# Fitting a nanobody to the helices and strands of a PqqD family protein

A binder at this site has to satisfy two kinds of chemistry at once. Aromatic and aliphatic side chains offer a greasy surface to cover, but beside them lie aspartates, a lysine and several amides, which need new partners if they lose their water. The target is an HPr-rel-A system PqqD family protein from unclassified Ignavibacteria, and the binder is a 125-residue nanobody.

Target sequence: MTNYHLQENLAVSDSGFLFHASTGETFTVNETGKTIIKLLQQKKEKDEIFSQLVNEFDIEAGLLEKDYEDFINQLKNFSLIEVK

Starting nanobody: QVQLVESGGGSVQAGGSLRLSCVASGDTFSIRAVGWFRQAPGKEREGVAALIIRFEFIYYADSVKGRFTVSLDNAKNTVYLQMNSLKPEDTALYYCAAARGGDNDLTKAESYLYWGQGTQVTVSA

Here is the predicted structure of the unmutated complex.
């Protein structure tokens, strides 16, 4: 089973500011993105993340999957996430 | 198809500010990512900032961090680039670009399918 693990040095502020201490890179996200990042830091799997996003933000699941995979791929592109 | 129109360019002195707008029309629901690029005379086009729309995941090039801010107004199908503390080296033709997918390297121009015609920014010493 593929699990995505965020780099341990990624800090997330309440405002959605992301700081990767080892590279000094910074990013921002909205509330939905912040929730995804926090759940990934807790090592939650995709189906649990989707369940929480659908319930908390009232998002259509079909639209969410494509946006989620795009987000994960950007995290990979910036070396913020590992696959185990 | 999607059309993108940039506006807000102009001439300013170093230290000044400008706000660029990128208005999208057409099949805008298909757009998942927007990028800002610039090209100075004699130089290659370079990425300035990128945005994944759903999560407002925003990345800035090192040369503009802390000075430029991207924002989104979904109701107007508009992405803004607020440029503060402008420097002569920021002089360039600025483009917005849009992608149907956000899974490619958003720092690279090749990842974007739709492009505006650009708006000129000139910063004098």
């Amino acid at each position: 089973m593929t699990n995505y693990h965020l780099q341990e040095n990624l800090a997330v502020s309440d405002s959605g500011f992301l700081f990767h201490a080892s590279t000094g890179e910074t990013f921002t996200v909205n509330e939905t993105g912040k929730t995804i990042i926090k759940l990934l830091q807790q090592k939650k799997e995709k189906d649990e993340i989707f369940s929480q996003l659908v319930n908390e933000f009232d998002i259509e699941a079909g639209l969410l999957e494509k946006d989620y995979e795009d987000f994960i791929n950007q995290l990979k592109n910036f070396s913020l996430i590992e696959v185990k | 198809q999607v059309q993108l129109v940039e506006s807000g360019g102009g001439s300013v002195q170093a230290g000044g500010s400008l706000r660029l707008s990128c208005v999208a029309s057409g099949d805008t629901f298909s757009i998942r990512a927007v990028g800002w690029f610039r090209q100075a005379p004699g130089k290659e086009r370079e990425g300035v900032a990128a945005l994944i729309i759903r999560f407002e995941f925003i990345y800035y090039a090192d040369s503009v961090k802390g000075r430029f801010t991207v924002s989104l107004d979904n109701a107007k199908n508009t992405v803004y680039l607020q440029m503060n503390s402008l420097k002569p080296e920021d002089t360039a033709l600025y483009y917005c670009a849009a992608a149907r997918g956000g899974d490619n390297d958003l720092t690279k121009a090749e990842s974007y399918l739709y492009w505006g015609q650009g708006t000129q920014v000139t910063v004098s010493a």

All structures and binding effects here are computed predictions, not measurements. Numbering runs sequentially along each chain, without an antibody scheme. Every edit is made in the binder, and each mutant is compared with the working design, the best one so far.

## The CDR3 flank and the CDR2 strand

Q: Binder L106, in CDR3, packs against Q74 on a target helix. Does L106E cost us any predicted binding?

A: Yes, predicted binding drops. The glutamate hydrogen-bonds to Q74, but binder G102 loses its backbone bond to that residue. Extra negative charge may be unwelcome on a helix that already carries D70.

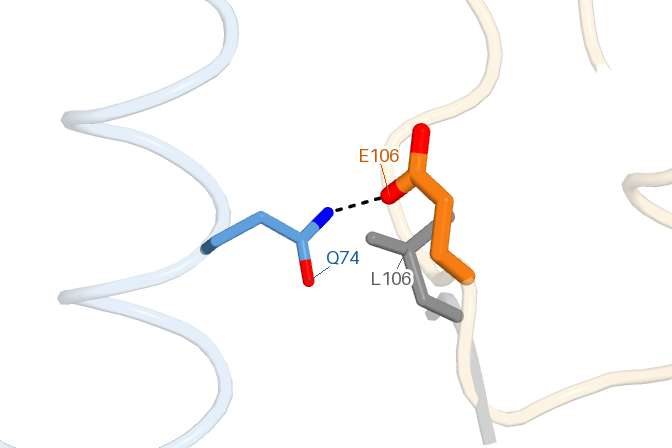
L106E beside target Q74, with the old side chain gray, the new one orange and target residues blue. Throughout, dashed lines are the polar contacts of just the one model drawn; some don't hold up in repeat predictions, and the text doesn't count them.

Q: Binder E56, in CDR2, rests on the target's loop residue N30. Does modelled binding rise after E56Y?

A: No, it falls steeply, and the mutant has no reliable pose. Either the bulky ring or the missing charge could be responsible.

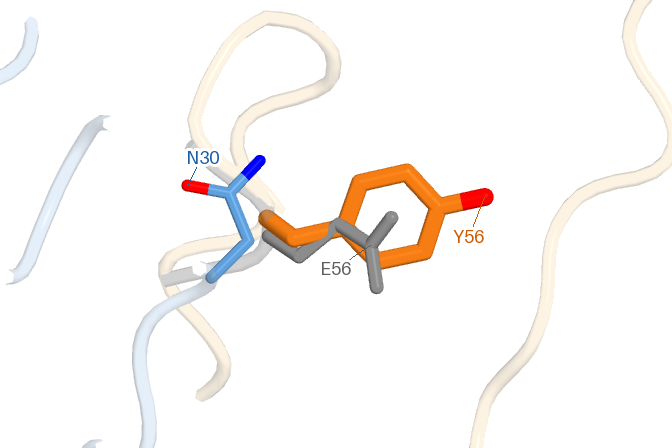
E56Y near target N30.

Q: Binder I58, in CDR2, pairs backbone to backbone with T28 on a target strand. How does predicted binding shift, if at all, with I58V?

A: It stays about level, and I58 is kept. Valine makes the same hydrogen bond, as one might expect of a main-chain contact.

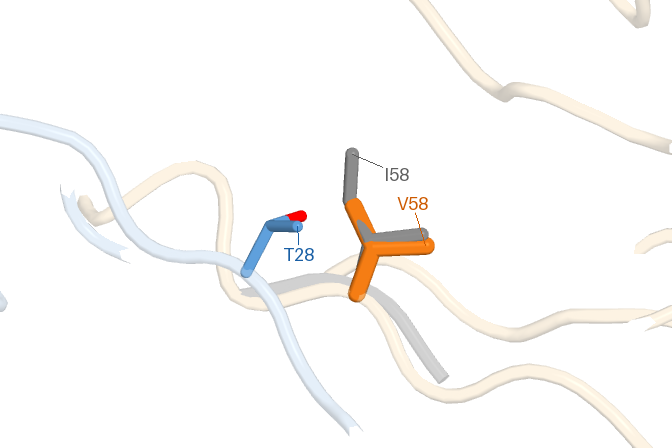
I58V opposite target T28.

Q: Back at binder L106, still packed against target Q74, does L106N gain or lose predicted affinity?

A: It gains, and this mutant becomes the working design. N106 keeps the packing and adds a backbone hydrogen bond to Q74, although G102 loses its own. Binder I52 now reaches target F71, D103 bonds to target N73, and D105 meets target N77. Given the glutamate result, a short, neutral polar group seems to suit this spot.

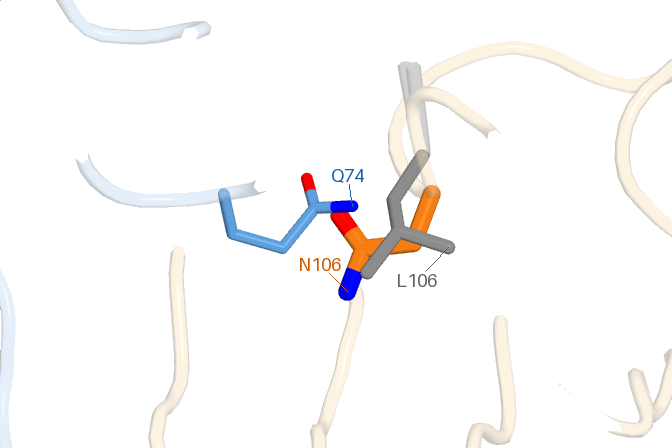
L106N beside target Q74.

## The charged rim and the aromatic patch

Q: Binder R32, in CDR1, lies against the like-charged target K66 and forms salt bridges with D67 and D70. Does R32D favor or disfavor binding in the model?

A: It strongly disfavors it, leaving no convincing pose. Aspartate might suit K66, but it probably turns attraction to the target's aspartates into repulsion.

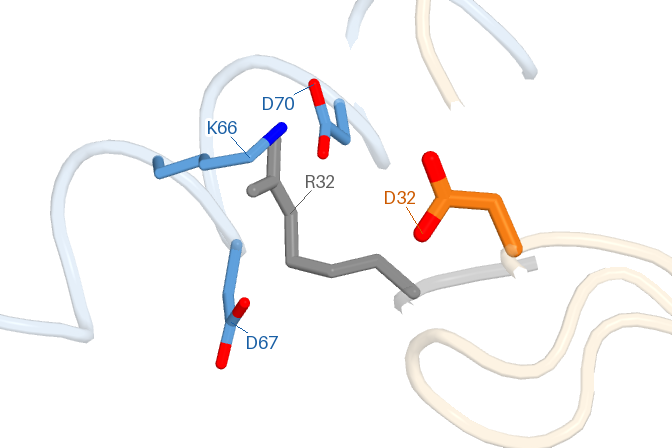
R32D near target K66, D67 and D70.

Q: Binder F57, in CDR2, sits among target F27, V29, F71, Q74, L75 and F78. Is F57E predicted to be a gain-of-affinity edit?

A: No, predicted affinity drops sharply, and the complex cannot be modelled with confidence. The likely problem is burying a carboxylate in a largely hydrophobic pocket.

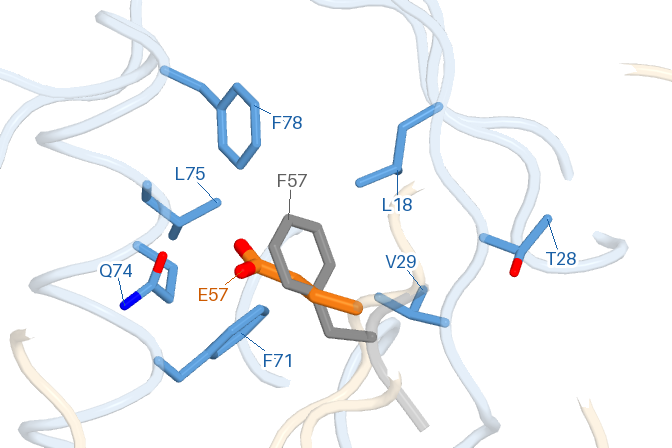
F57E laid onto the earlier design's pose, among target L18, T28, V29, F71, Q74, L75 and F78.

Q: Binder D105, in CDR3, leans on target N77. Does D105I cost any predicted binding?

A: Yes, it does. I105 makes a backbone hydrogen bond to target Q74, while binder N104 loses one there and gains a bond to N77. The R32 salt bridge to target D70 and the I52 contact with F71 both disappear. A branched, greasy residue may unsettle this polar loop.

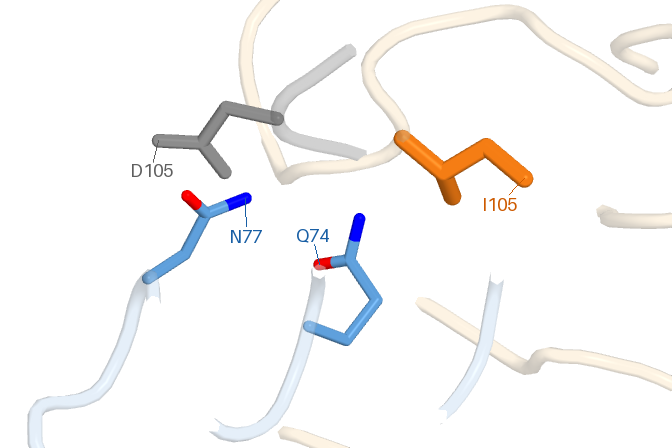
D105I near target Q74 and N77.

Q: Binder E56 still lies against target N30. Does computed binding rise after E56I?

A: No, it falls a long way, with no dependable pose. Isoleucine is much smaller than tyrosine, so ring bulk alone is unlikely to explain this position.

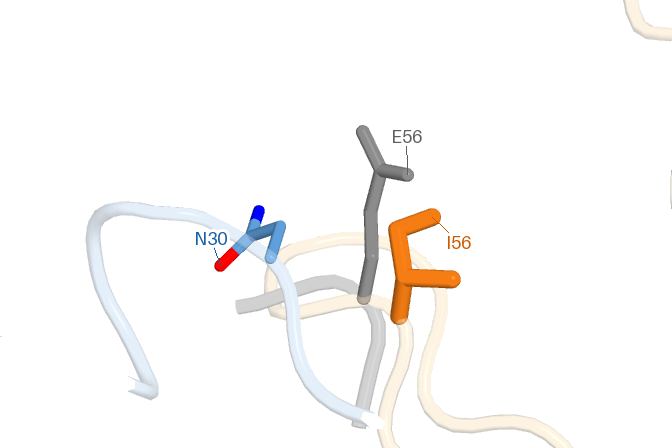
E56I near target N30.

Q: Binder F55, in CDR2, shares a backbone hydrogen bond with target N30 and nestles among T32, G33, I36, L64, D67, Y68 and F71. Which way, if any, does F55Y shift predicted binding?

A: Far downward, and no trustworthy pose emerges. Tyrosine adds only a hydroxyl, which suggests that the pocket lacks either room or a partner for it.

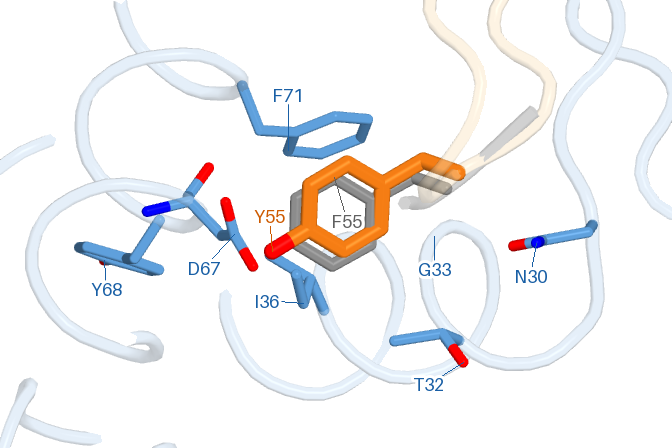
F55Y among target N30, T32, G33, I36, D67, Y68 and F71.

## Around the target's N30, D70 and T28

Q: Staying with the contact between binder E56 and target N30, does E56Q gain or lose predicted affinity?

A: It loses a great deal, although glutamine still touches N30. CDR3 gains backbone bonds to target Q74 and N77, while I52 leaves target F71 and F55 leaves L64 and Y68. All the replacements at 56 remove the negative charge, so that charge may matter, though no salt bridge shows why.

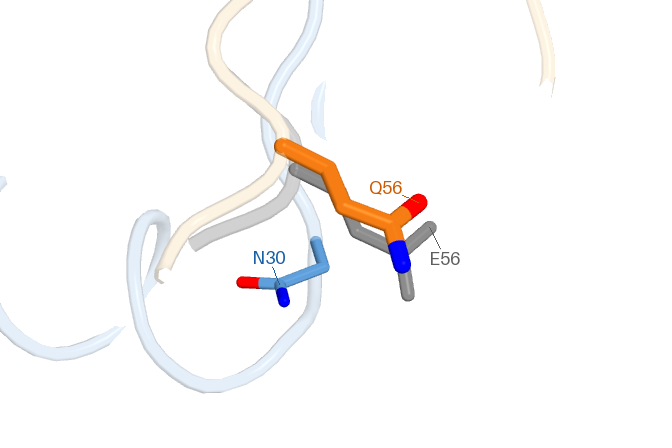
E56Q beside target N30.

Q: Binder G101, in CDR3, only grazes target D70. Does G101Q favor or disfavor modelled binding?

A: It disfavors it. Glutamine finds no lasting partner, and the same I52 and F55 contacts vanish. The loop may need glycine's flexibility or small size.

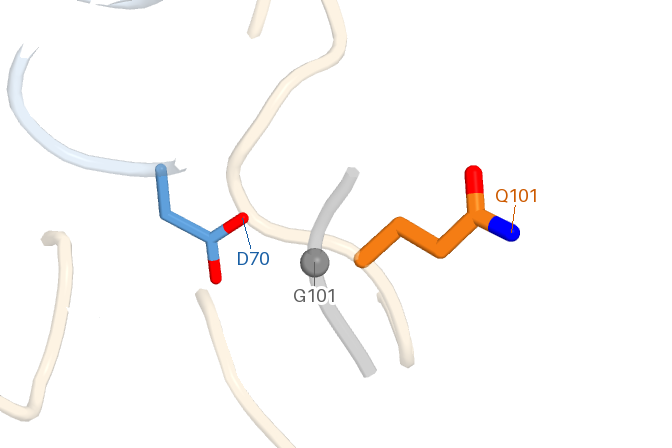
G101Q near target D70.

Q: Binder I58 still pairs with the backbone of target T28. With N106 now in place, is I58V a predicted gain in affinity?

A: No, this time predicted affinity falls. The backbone bond survives, and binder Y59, K65 and N104 pick up contacts with target E25, G24 and N77, respectively, but those I52 and F55 contacts go again. The contacts do not clearly explain why an edit that was neutral earlier now hurts.

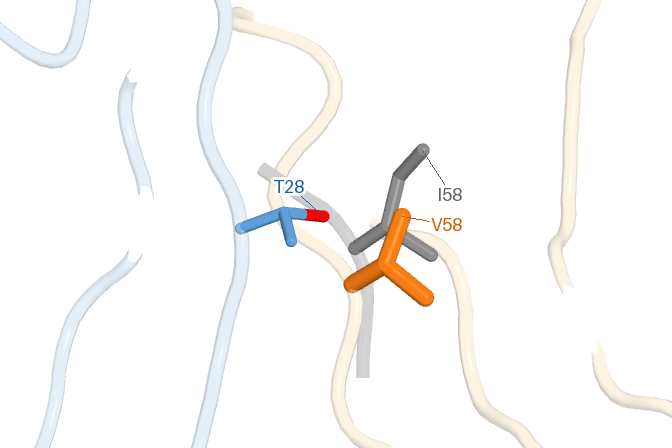
I58V opposite target T28, in the N106 background.

## Along the target helix from D67 to F78

Q: Binder I52, in CDR2, packs against target F71 and Q74. Does I52L cost any predicted binding?

A: No, predicted binding improves, and the edit joins the working design. Leucine lies against target D70 and F71, and G102 regains its bond to Q74, while D103 loses its bond to N73. Branching farther from the backbone may fit the helix better. F55 leaves L64 and Y68 here too, so that loss alone is a poor guide to outcome.

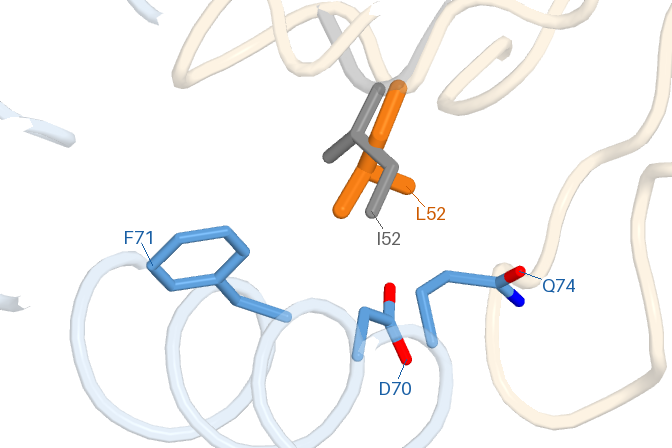
I52L beside target D70, F71 and Q74.

Q: Binder F57 fills the pocket lined by target F27, V29, F71, Q74, L75 and F78. Does modelled binding rise after F57M?

A: No, it falls. Methionine keeps these contacts except for L75. It is tolerated better than glutamate, but a flexible chain probably fills the pocket less well than a flat ring.

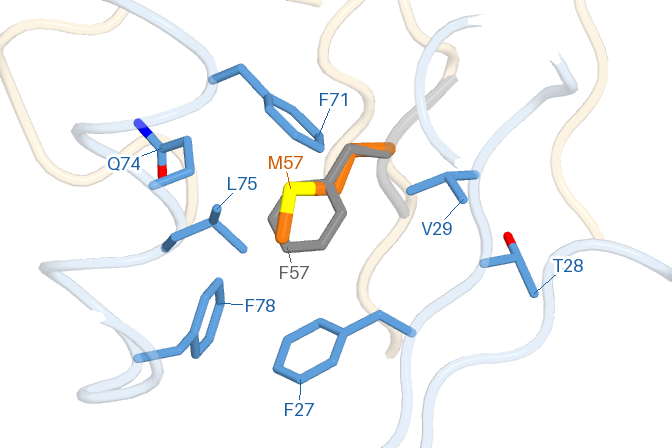
F57M among target F27, T28, V29, F71, Q74, L75 and F78.

Q: Binder R54, in CDR2, packs and forms a salt bridge with target D67, and makes a backbone hydrogen bond to N30. How does R54K shift predicted binding, if at all?

A: It shifts upward, and the working design takes on K54. Lysine still packs on D67 but makes neither polar contact. Binder Y59 reaches target E25 and N106 changes how it bonds to Q74, while G102 loses its bond to D70 and D105 leaves N77. These contacts offer no obvious reason for the gain.

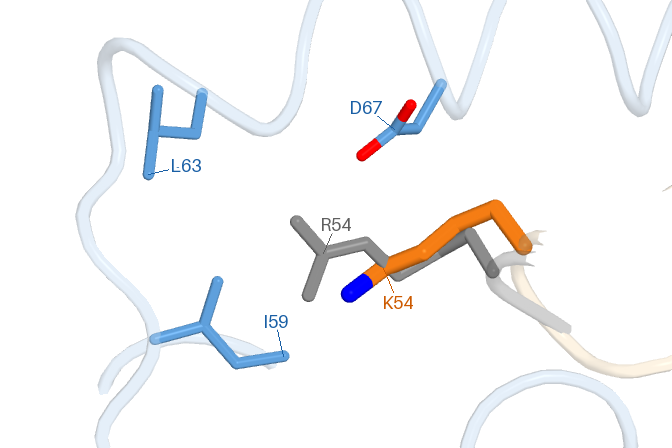
R54K near target I59, L63 and D67.

Q: Binder T107, in CDR3, rests on target F78. Does T107D gain or lose predicted affinity?

A: It loses. Aspartate hardly reaches F78, and a new hydrogen bond from binder D105 to target N77 does not compensate. Threonine's methyl group is probably a better neighbor for the ring than a charge is.

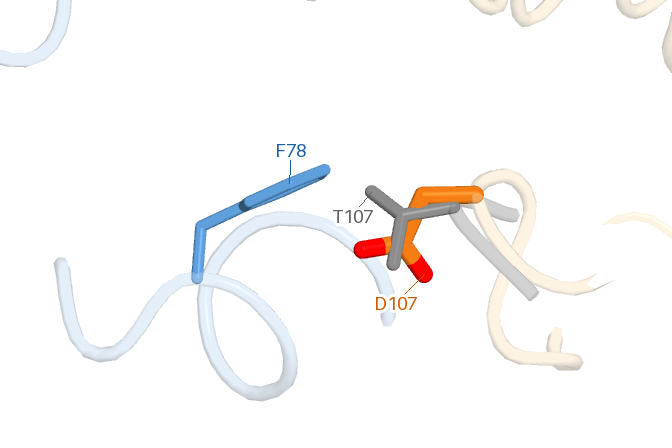
T107D beside target F78.

Q: Binder L52 now touches target D70, F71 and Q74. Does L52S favor or disfavor binding in the model?

A: It disfavors it. Serine only brushes Q74, and N106 stops packing against that residue, although K54 gains a salt bridge to D67. The small polar side chain probably leaves a gap.

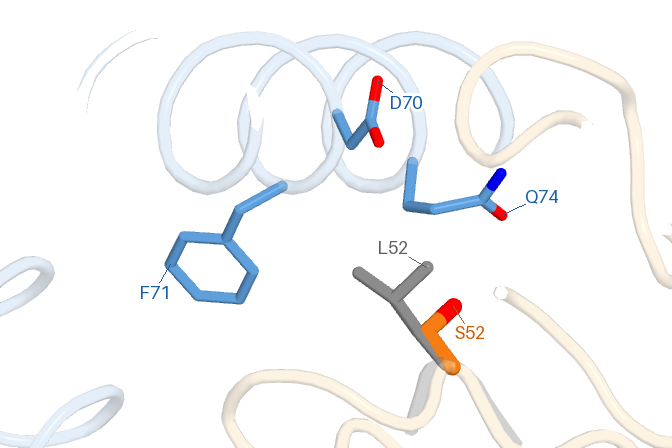
L52S near target D70, F71 and Q74.

## The whole interface

The best design combines I52L/R54K/L106N. It is predicted to bind far better than the starting nanobody, with moderate confidence in the modelled interface.

Final nanobody: QVQLVESGGGSVQAGGSLRLSCVASGDTFSIRAVGWFRQAPGKEREGVAALLIKFEFIYYADSVKGRFTVSLDNAKNTVYLQMNSLKPEDTALYYCAAARGGDNDNTKAESYLYWGQGTQVTVSA

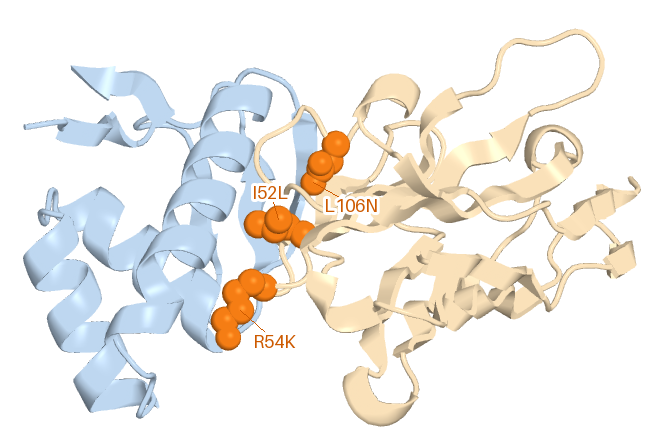
The final complex, with the target pale blue, the binder pale orange and the side chains that differ from the start as orange spheres.

What does this target want? The predictions favor a hydrophobic center supplied by CDR2: phenylalanine at binder 55 against target I36 and F71, phenylalanine at 57 among F27, L75 and F78, and leucine at 52 on the helix. Backbone bonds to target T28 and N30 hold this loop alongside, with isoleucine the safer choice at 58.

Around that center, they favor arginine at binder 32 facing target D67 and D70, lysine at 54, and glutamate at 56, even though its role is unexplained. In CDR3 they favor glycine at 101, aspartate at 105, a neutral asparagine at 106 against target Q74, and threonine at 107 against F78. They argue against acidic residues at 32, 57, 106 and 107, a hydroxyl on the ring at 55, a small polar residue at 52, and removing the charge at 56.